Scientist: A tryptophan on a helix stands out in this site on our target, a CARD domain-containing protein from Branchiostoma. The target sequence is: MAESAELDETVVWSRDCLRRHRVRILDNMNDVTVRQVLDRLAERMSDEERERILCDGQVGVTTNDRIRNLLDTLPTKGQRTIDAFKRALWDCDCRFLVTEIDQIERQRES

The starting binder is a nanobody, numbered sequentially along its chain: QLQLVESGGGLVQPGGSLRLSCEASGFTVSDYNMGWYRQAPGKQRELVAYISDRGNIAYADSVKGRFTISRDNAKNTVYLQMNSLRPEDTAIYYCAKITLSDSASLHYYWGKGTPVTVSS

Folding the sequences together gives this model.
Amino acid sequence: MAESAELDETVVWSRDCLRRHRVRILDNMNDVTVRQVLDRLAERMSDEERERILCDGQVGVTTNDRIRNLLDTLPTKGQRTIDAFKRALWDCDCRFLVTEIDQIERQRES
Amino acid sequence: QLQLVESGGGLVQPGGSLRLSCEASGFTVSDYNMGWYRQAPGKQRELVAYISDRGNIAYADSVKGRFTISRDNAKNTVYLQMNSLRPEDTAIYYCAKITLSDSASLHYYWGKGTPVTVSS
């Protein structure tokens, strides 16, 4: 007998969701991932926003600083940009992080 | 049609080992993100181990160092080696194919599950 698949309901990542999971995101992104995510967000962020997040012309900027800058910018951009961020994490192989956040948020919403 | 069949569960003493298998049909496991989840009575299903289509692996903190996920592409099968088993590992273990839709929704395709009981 074939085993049928079950599709789960959509979990929307709100601005509050990003705030709740800030540390989890910081612990699970690295410098390569930040840049790849920003590349995938290119249509939703200006060159000035990208430069502000990366701070490549500044001395002493850490990877965590860049991730914090990204996480501070996302809520100002609207829901479609937050959705694109989730997609970008997935496409950049941060898939465990995405599934973990979704599982926690699903429990909160039930 | 898509199918996931878990096997290898059973009753085992604390400190023992089990190897779970998830044989897939209808798709190629190496093309997709695959995971092992577990659900204890009265609890929500939780992620245990994950292997991406690129071969990247991650584990829940509760099982790191004790559990190992792997796949055998020739057999179209994903495995979960469970060592140093504890009573809190008692659960039904599910294999899942995990995809992200165009609308940023996670879709899980579940197997039927294989029960694991860790008890004296």

Colleague: That tryptophan is the target's W90, with R95 and F96 nearby. Nothing here comes from an assay; structures and binding effects alike are computed.

Scientist: In which direction does Y50D+L106V+Y109R push predicted binding?

Colleague: Downward, so the starting design remains the reference, our best so far. In it, the binder's Y50 in CDR2 lies against target R95 and F96. In CDR3, L106 touches target W90, V98, T99 and D102, while Y109 meets target L7. The variant cannot be placed reliably. Adding charges and shortening the leucine may weaken this packing, but the swaps cannot be judged separately.

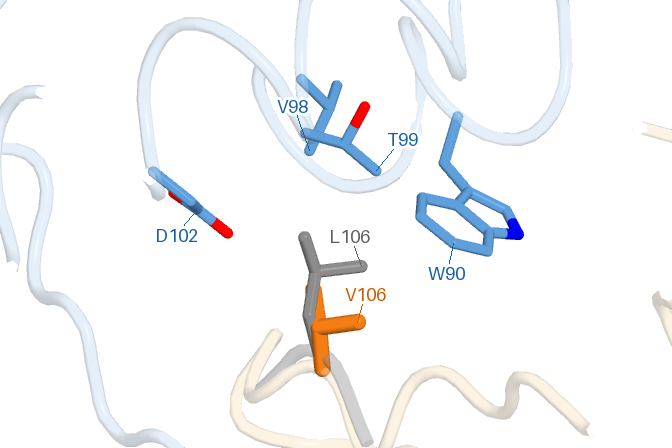
L106V beside target W90, V98, T99 and D102, with the old side chain gray, the new orange and target residues blue. The close-ups each come from a single predicted structure, whose polar contacts are dashed; some don't hold up in repeat predictions, and the text doesn't count them.

Scientist: Should I expect S105L+H107F+Y108I to leave binding intact, or change it?

Colleague: Change it, for the better, by prediction, and this becomes the reference. Within CDR3, L105 gives up serine's hydrogen bond to target T10, F107 keeps the packing against target L7, and I108 replaces a tyrosine that only skims the surface. Elsewhere, binder R45 and L47 gain contacts with target Q107 and T99 respectively, while binder L106 loses target V98. Phenylalanine may suit the nonpolar leucine better, though no swap earns the credit alone.

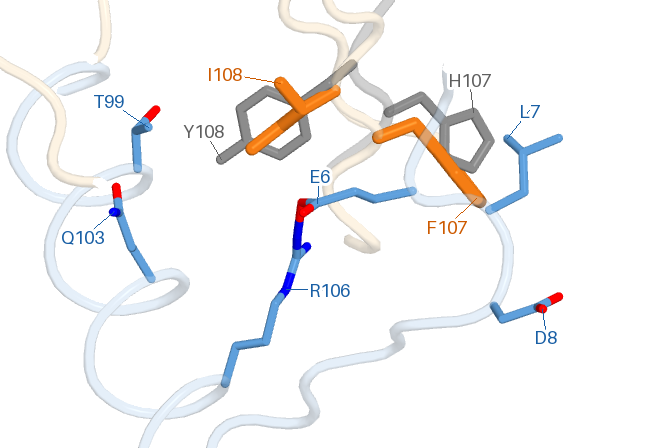
Y108I and H107F near target E6, L7, D8 and R106.

Scientist: How does R54W+N56R+L100V fare against the new reference?

Colleague: It is predicted to fare far worse. In the reference, CDR2's R54 hydrogen-bonds to the backbone of target D91, and its neighbor N56 to target D93. CDR3's L100 rests against target R87 and W90. All three positions change at once and no dependable pose emerges, so the cause stays open.

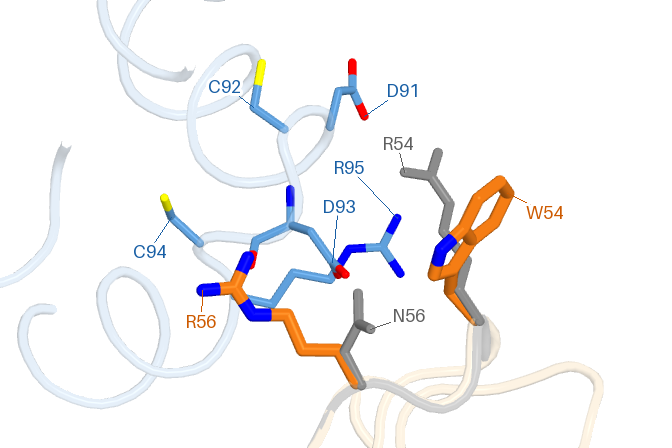
R54W and N56R laid onto the reference pose, near target D91, D93 and R95.

Scientist: Which way does N33Y+A58W move binding?

Colleague: Downward, in the model. N33 in CDR1 touches target W90 and hydrogen-bonds to target R95; tyrosine merely leans on that arginine. In CDR2, W58 contacts target F96 as alanine does, but binder L47 loses that same partner, and binder R45 loses its bond to target Q107. The larger rings may be shifting the fit.

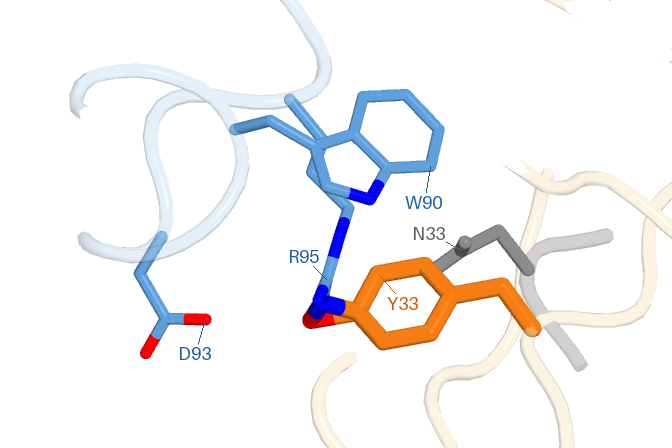
N33Y beside target W90, D93 and R95.

Scientist: Would R54H+I98W+Y109K preserve binding or alter it?

Colleague: Alter it, much for the worse, the prediction says, and no reliable complex forms. The swaps affect binder R54's bond to target D91, binder I98's packing against target W90, and binder Y109's against target L7. Tryptophan might crowd the isoleucine's place in CDR3, and lysine might suit a nonpolar contact poorly, but neither idea is tested alone.

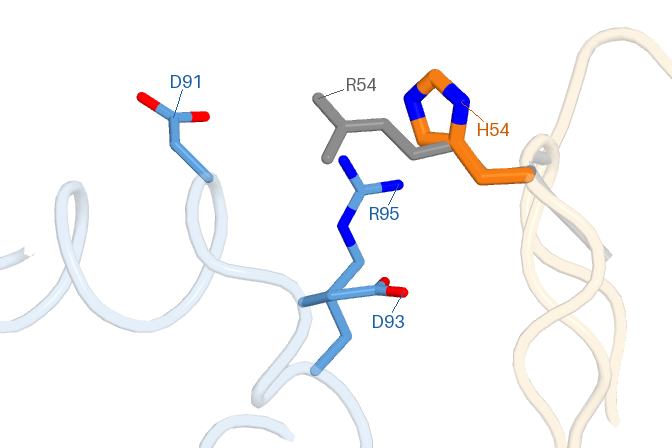
R54H laid onto the reference pose, near target D91, D93 and R95.

Scientist: How does Y59H compare with the reference?

Colleague: It fares about equally in the prediction and is not kept. Either ring at this CDR2 position only grazes target F96, so there is probably little to gain or lose.

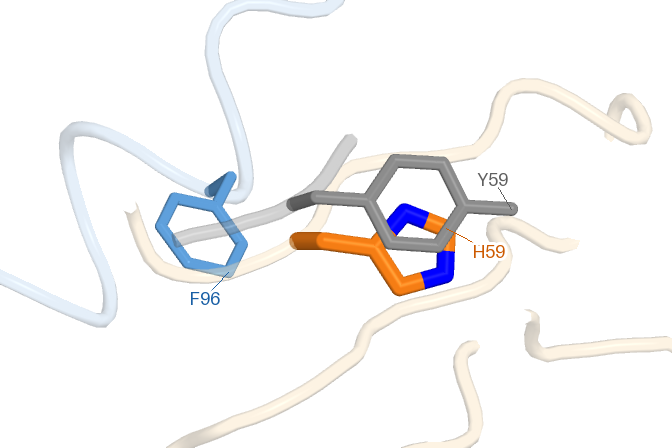
Y59H beside target F96.

Scientist: In which direction does L100F+L105S push binding?

Colleague: Downward, as modelled. Binder F100 reaches target K86 and V98 as well as R87 and W90, but the leucine's backbone hydrogen bond with R87 disappears. Binder S105 settles back against target T10. Broader contact evidently need not help. The lost bond may matter, although the return to serine could contribute too.

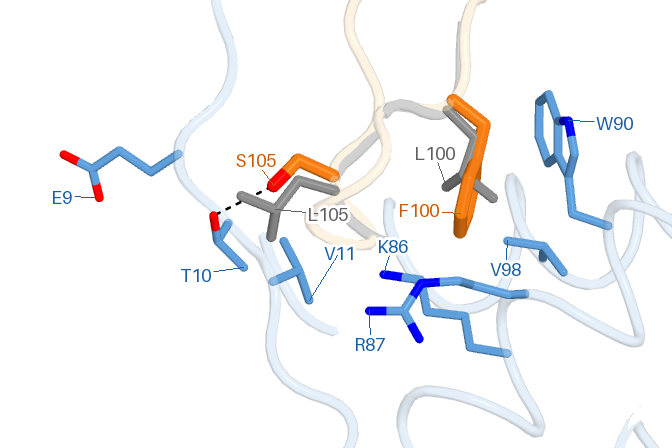
L100F and L105S among target T10, K86, R87, W90 and V98.

Scientist: Should I expect R54W+I108N to leave binding intact?

Colleague: Expect a large change for the worse. In the reference, binder R54 bonds to target D91, whereas binder I108 just brushes target E6. The variant has no trustworthy pose. Both variants containing R54W do badly, which makes a bulky ring there suspect, but each carries other swaps.

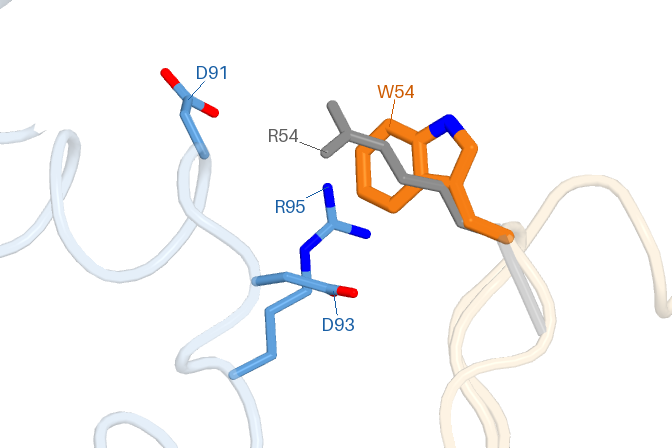
R54W laid onto the reference pose, near target D91, D93 and R95.

Scientist: How does I98F+F107Y fare?

Colleague: Far worse, by prediction, with no settled placement. Binder I98 and F107 normally lie against target W90 and L7 respectively. This is another aromatic replacement for I98 in a poor variant, so space beside the tryptophan may be tight. The new hydroxyl at binder position 107 could also be costly to bury.

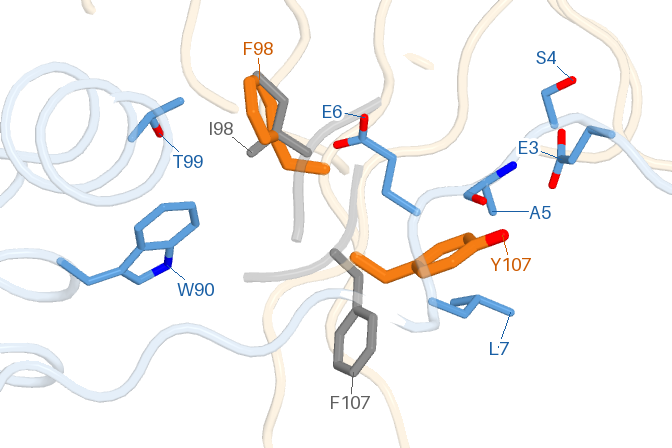
F107Y and I98F laid onto the reference pose, near target L7, W90 and T99.

Scientist: Where does L100I+L106D+F107Y send predicted binding?

Colleague: Sharply downward. In the reference, binder L100 and L106 both touch target W90, and L106 also meets target T99 and D102. Aspartate would bring a negative charge toward that acidic D102 while removing nonpolar surface. That is only an inference, since the pose is uncertain and the other swaps also alter packing residues.

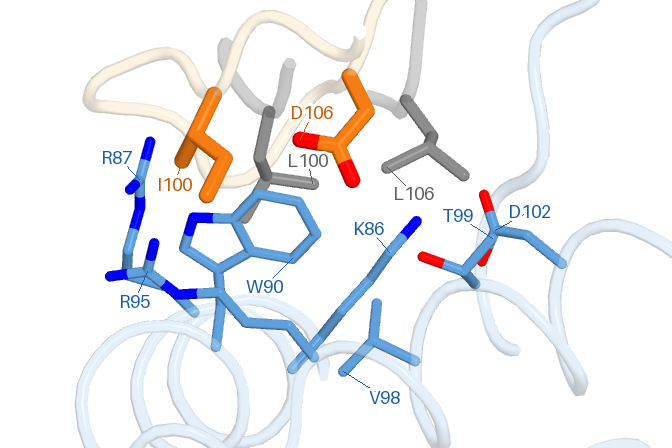
L106D and L100I laid onto the reference pose, near target R87, W90, T99 and D102.

Scientist: Does S52R leave binding as it is, or change it?

Colleague: It changes predicted binding greatly for the worse. S52 in CDR2 hardly touches target R95, yet this swap alone leaves no credible pose. A long, positive side chain plausibly crowds the spot or repels the target's arginine. A residue with little contact can still be hard to replace.

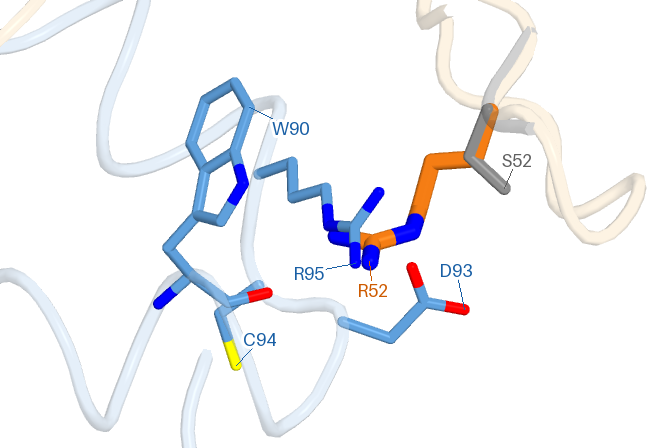
S52R laid onto the reference pose, near target W90, D93 and R95.

Scientist: Could you briefly describe how N33S fares?

Colleague: About equally, in the model, so the reference stands. Serine keeps both the contact with target W90 and the hydrogen bond to target R95, and binder L4 gains a backbone hydrogen bond with target S4. One small polar residue seems able to stand in for another.

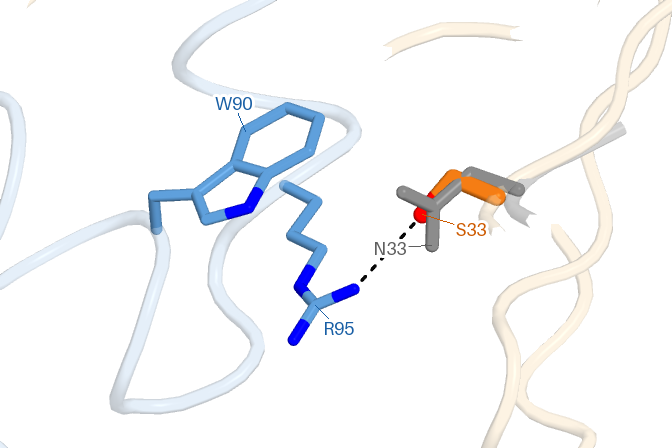
N33S beside target W90 and R95.

Scientist: In which direction does L106N push binding?

Colleague: Steeply downward, by prediction. The binder's leucine fits against target W90, T99 and D102, while the asparagine variant has no convincing pose. The two side chains are similar in size and nothing else changes, which suggests this position needs nonpolar character.

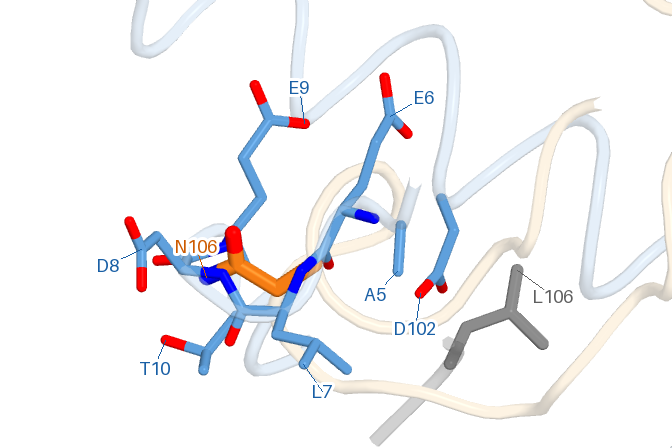
L106N laid onto the reference pose, with target L7, D8, T10 and D102.

Scientist: Should I expect N33S+R54N to preserve binding, or change it?

Colleague: Expect it to stay about intact; the reference is unchanged. Binder S33 still hydrogen-bonds to target R95, though it no longer packs against W90. Binder N54 loses the bond to target D91 and only brushes D93, but also removes a positive charge near target R95. Those effects may cancel. Arginine itself is apparently dispensable here, so its loss alone hardly explains the earlier results.

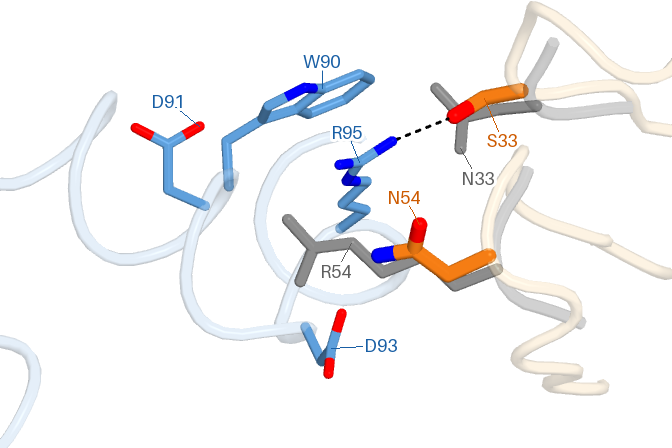
N33S and R54N near target W90, D91, D93 and R95.

Scientist: How does D53W+A58D compare with the reference?

Colleague: It is predicted to fare far worse. In CDR2, D53 forms a salt bridge with target R95, and A58 sits against target F96. Tryptophan cannot make that bridge, and aspartate is a poor partner for a nonpolar ring. Either could be responsible, and there is no reliable pose to consult.

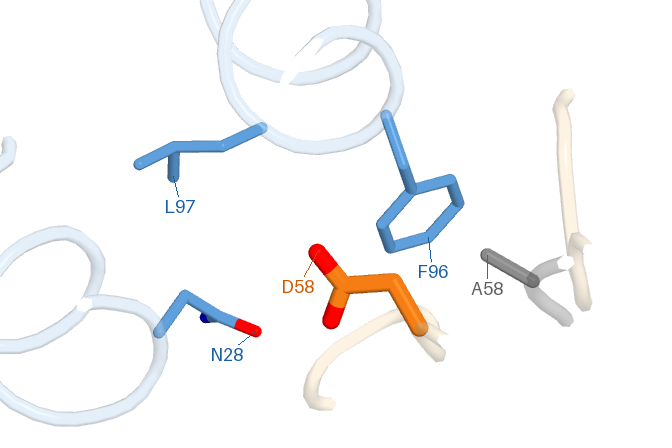
A58D with target N28, F96 and L97.

Scientist: Which way does N33D push binding?

Colleague: Upward, in the prediction, making this the new reference. Aspartate keeps the packing against target W90 and turns the hydrogen bond with target R95 into a salt bridge. It adds a complementary charge with almost no change in size, which likely explains the gain. Binder Y50 and I98 also pick up target T99, and binder L106 gains a backbone hydrogen bond with target R106.

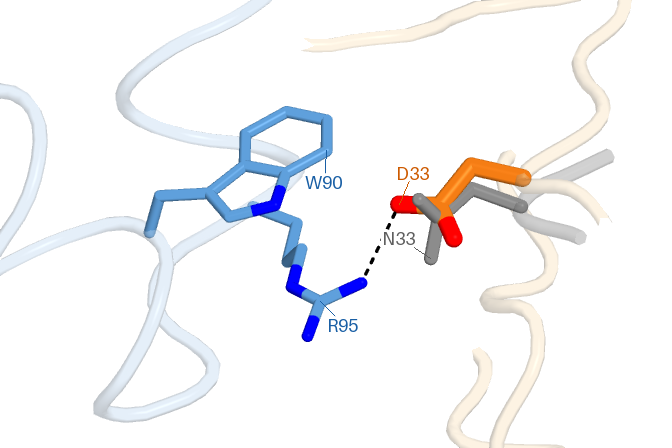
N33D beside target W90 and R95.

Scientist: Would D33S+A104P+I108N leave binding intact, or change it?

Colleague: Change it, much for the worse, as computed, with no dependable pose. Serine gives up the salt bridge to target R95. In this reference, binder A104 touches target D83 and K86, with a backbone hydrogen bond to the latter; proline could disturb that by stiffening CDR3 and removing a backbone NH. Binder I108 now pairs backbones with target D8 and rests on target R106, so its swap may cost something too.

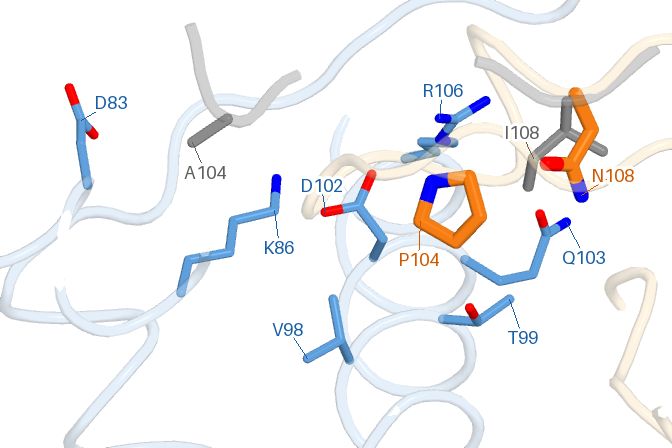
I108N and A104P laid onto the reference pose, near target D83, K86 and R106.

Scientist: How does Y50H+I108L fare against the reference?

Colleague: It fares better, by prediction, and is carried forward. Binder H50 retains tyrosine's contacts with target R95, F96 and T99. Binder L108 keeps the backbone pairing with target D8 but leaves target R106. The binder's framework residues Q1, L4 and R45 gain contacts with target S4, A5 and Q103 respectively, while binder L106 and W110 lose their packing on target W90 and E6. The interface may settle differently, but the contacts do not reveal which swap helps.

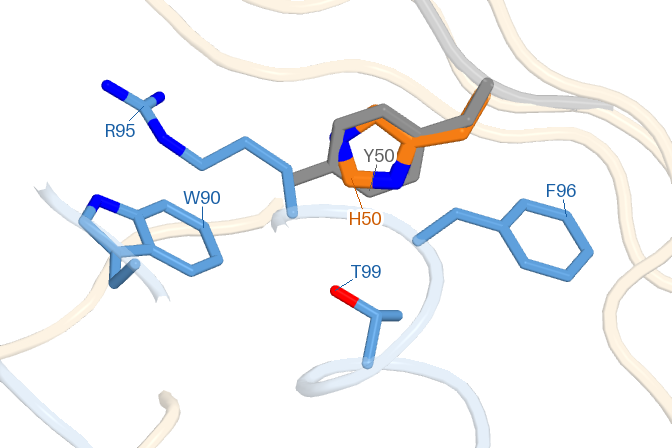
Y50H among target W90, R95, F96 and T99.

Scientist: Which design comes out best overall?

Colleague: That one, which differs from the start by N33D+Y50H+S105L+H107F+Y108L. It is predicted to bind far better than the start, with a confidently modelled interface. Its sequence is: QLQLVESGGGLVQPGGSLRLSCEASGFTVSDYDMGWYRQAPGKQRELVAHISDRGNIAYADSVKGRFTISRDNAKNTVYLQMNSLRPEDTAIYYCAKITLSDSALLFLYWGKGTPVTVSS

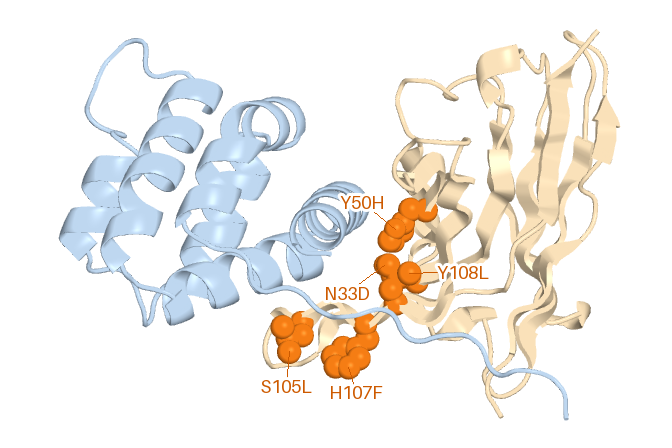
The whole final complex, with the target pale blue, the binder pale orange and side chains that differ from the start as orange spheres.

Scientist: So what does this target want from a binder?

Colleague: Around target R95, the predictions favor compact acidic partners: aspartate at binder position 33, the clearest single gain, alongside D53. They also favor a small residue at binder position 52, a ring such as histidine at 50, and alanine at 58 against target F96.

Around target W90 and the neighboring helix, they favor aliphatic side chains at binder positions 98, 100 and 106, with the firmest evidence for L106. Along target L7 to T10, the preferred binder stretch has L105, F107, L108 and Y109, though that evidence comes from combined swaps. Binder position 59 tolerates histidine, and 54 appears to accept asparagine.

The predictions argue against arginine at binder position 52 and a polar residue at 106. More tentatively, they disfavor aromatic rings at 33, 54, 58, 98 and 100, tyrosine at 107, asparagine at 108, and new charges against the target's nonpolar patches.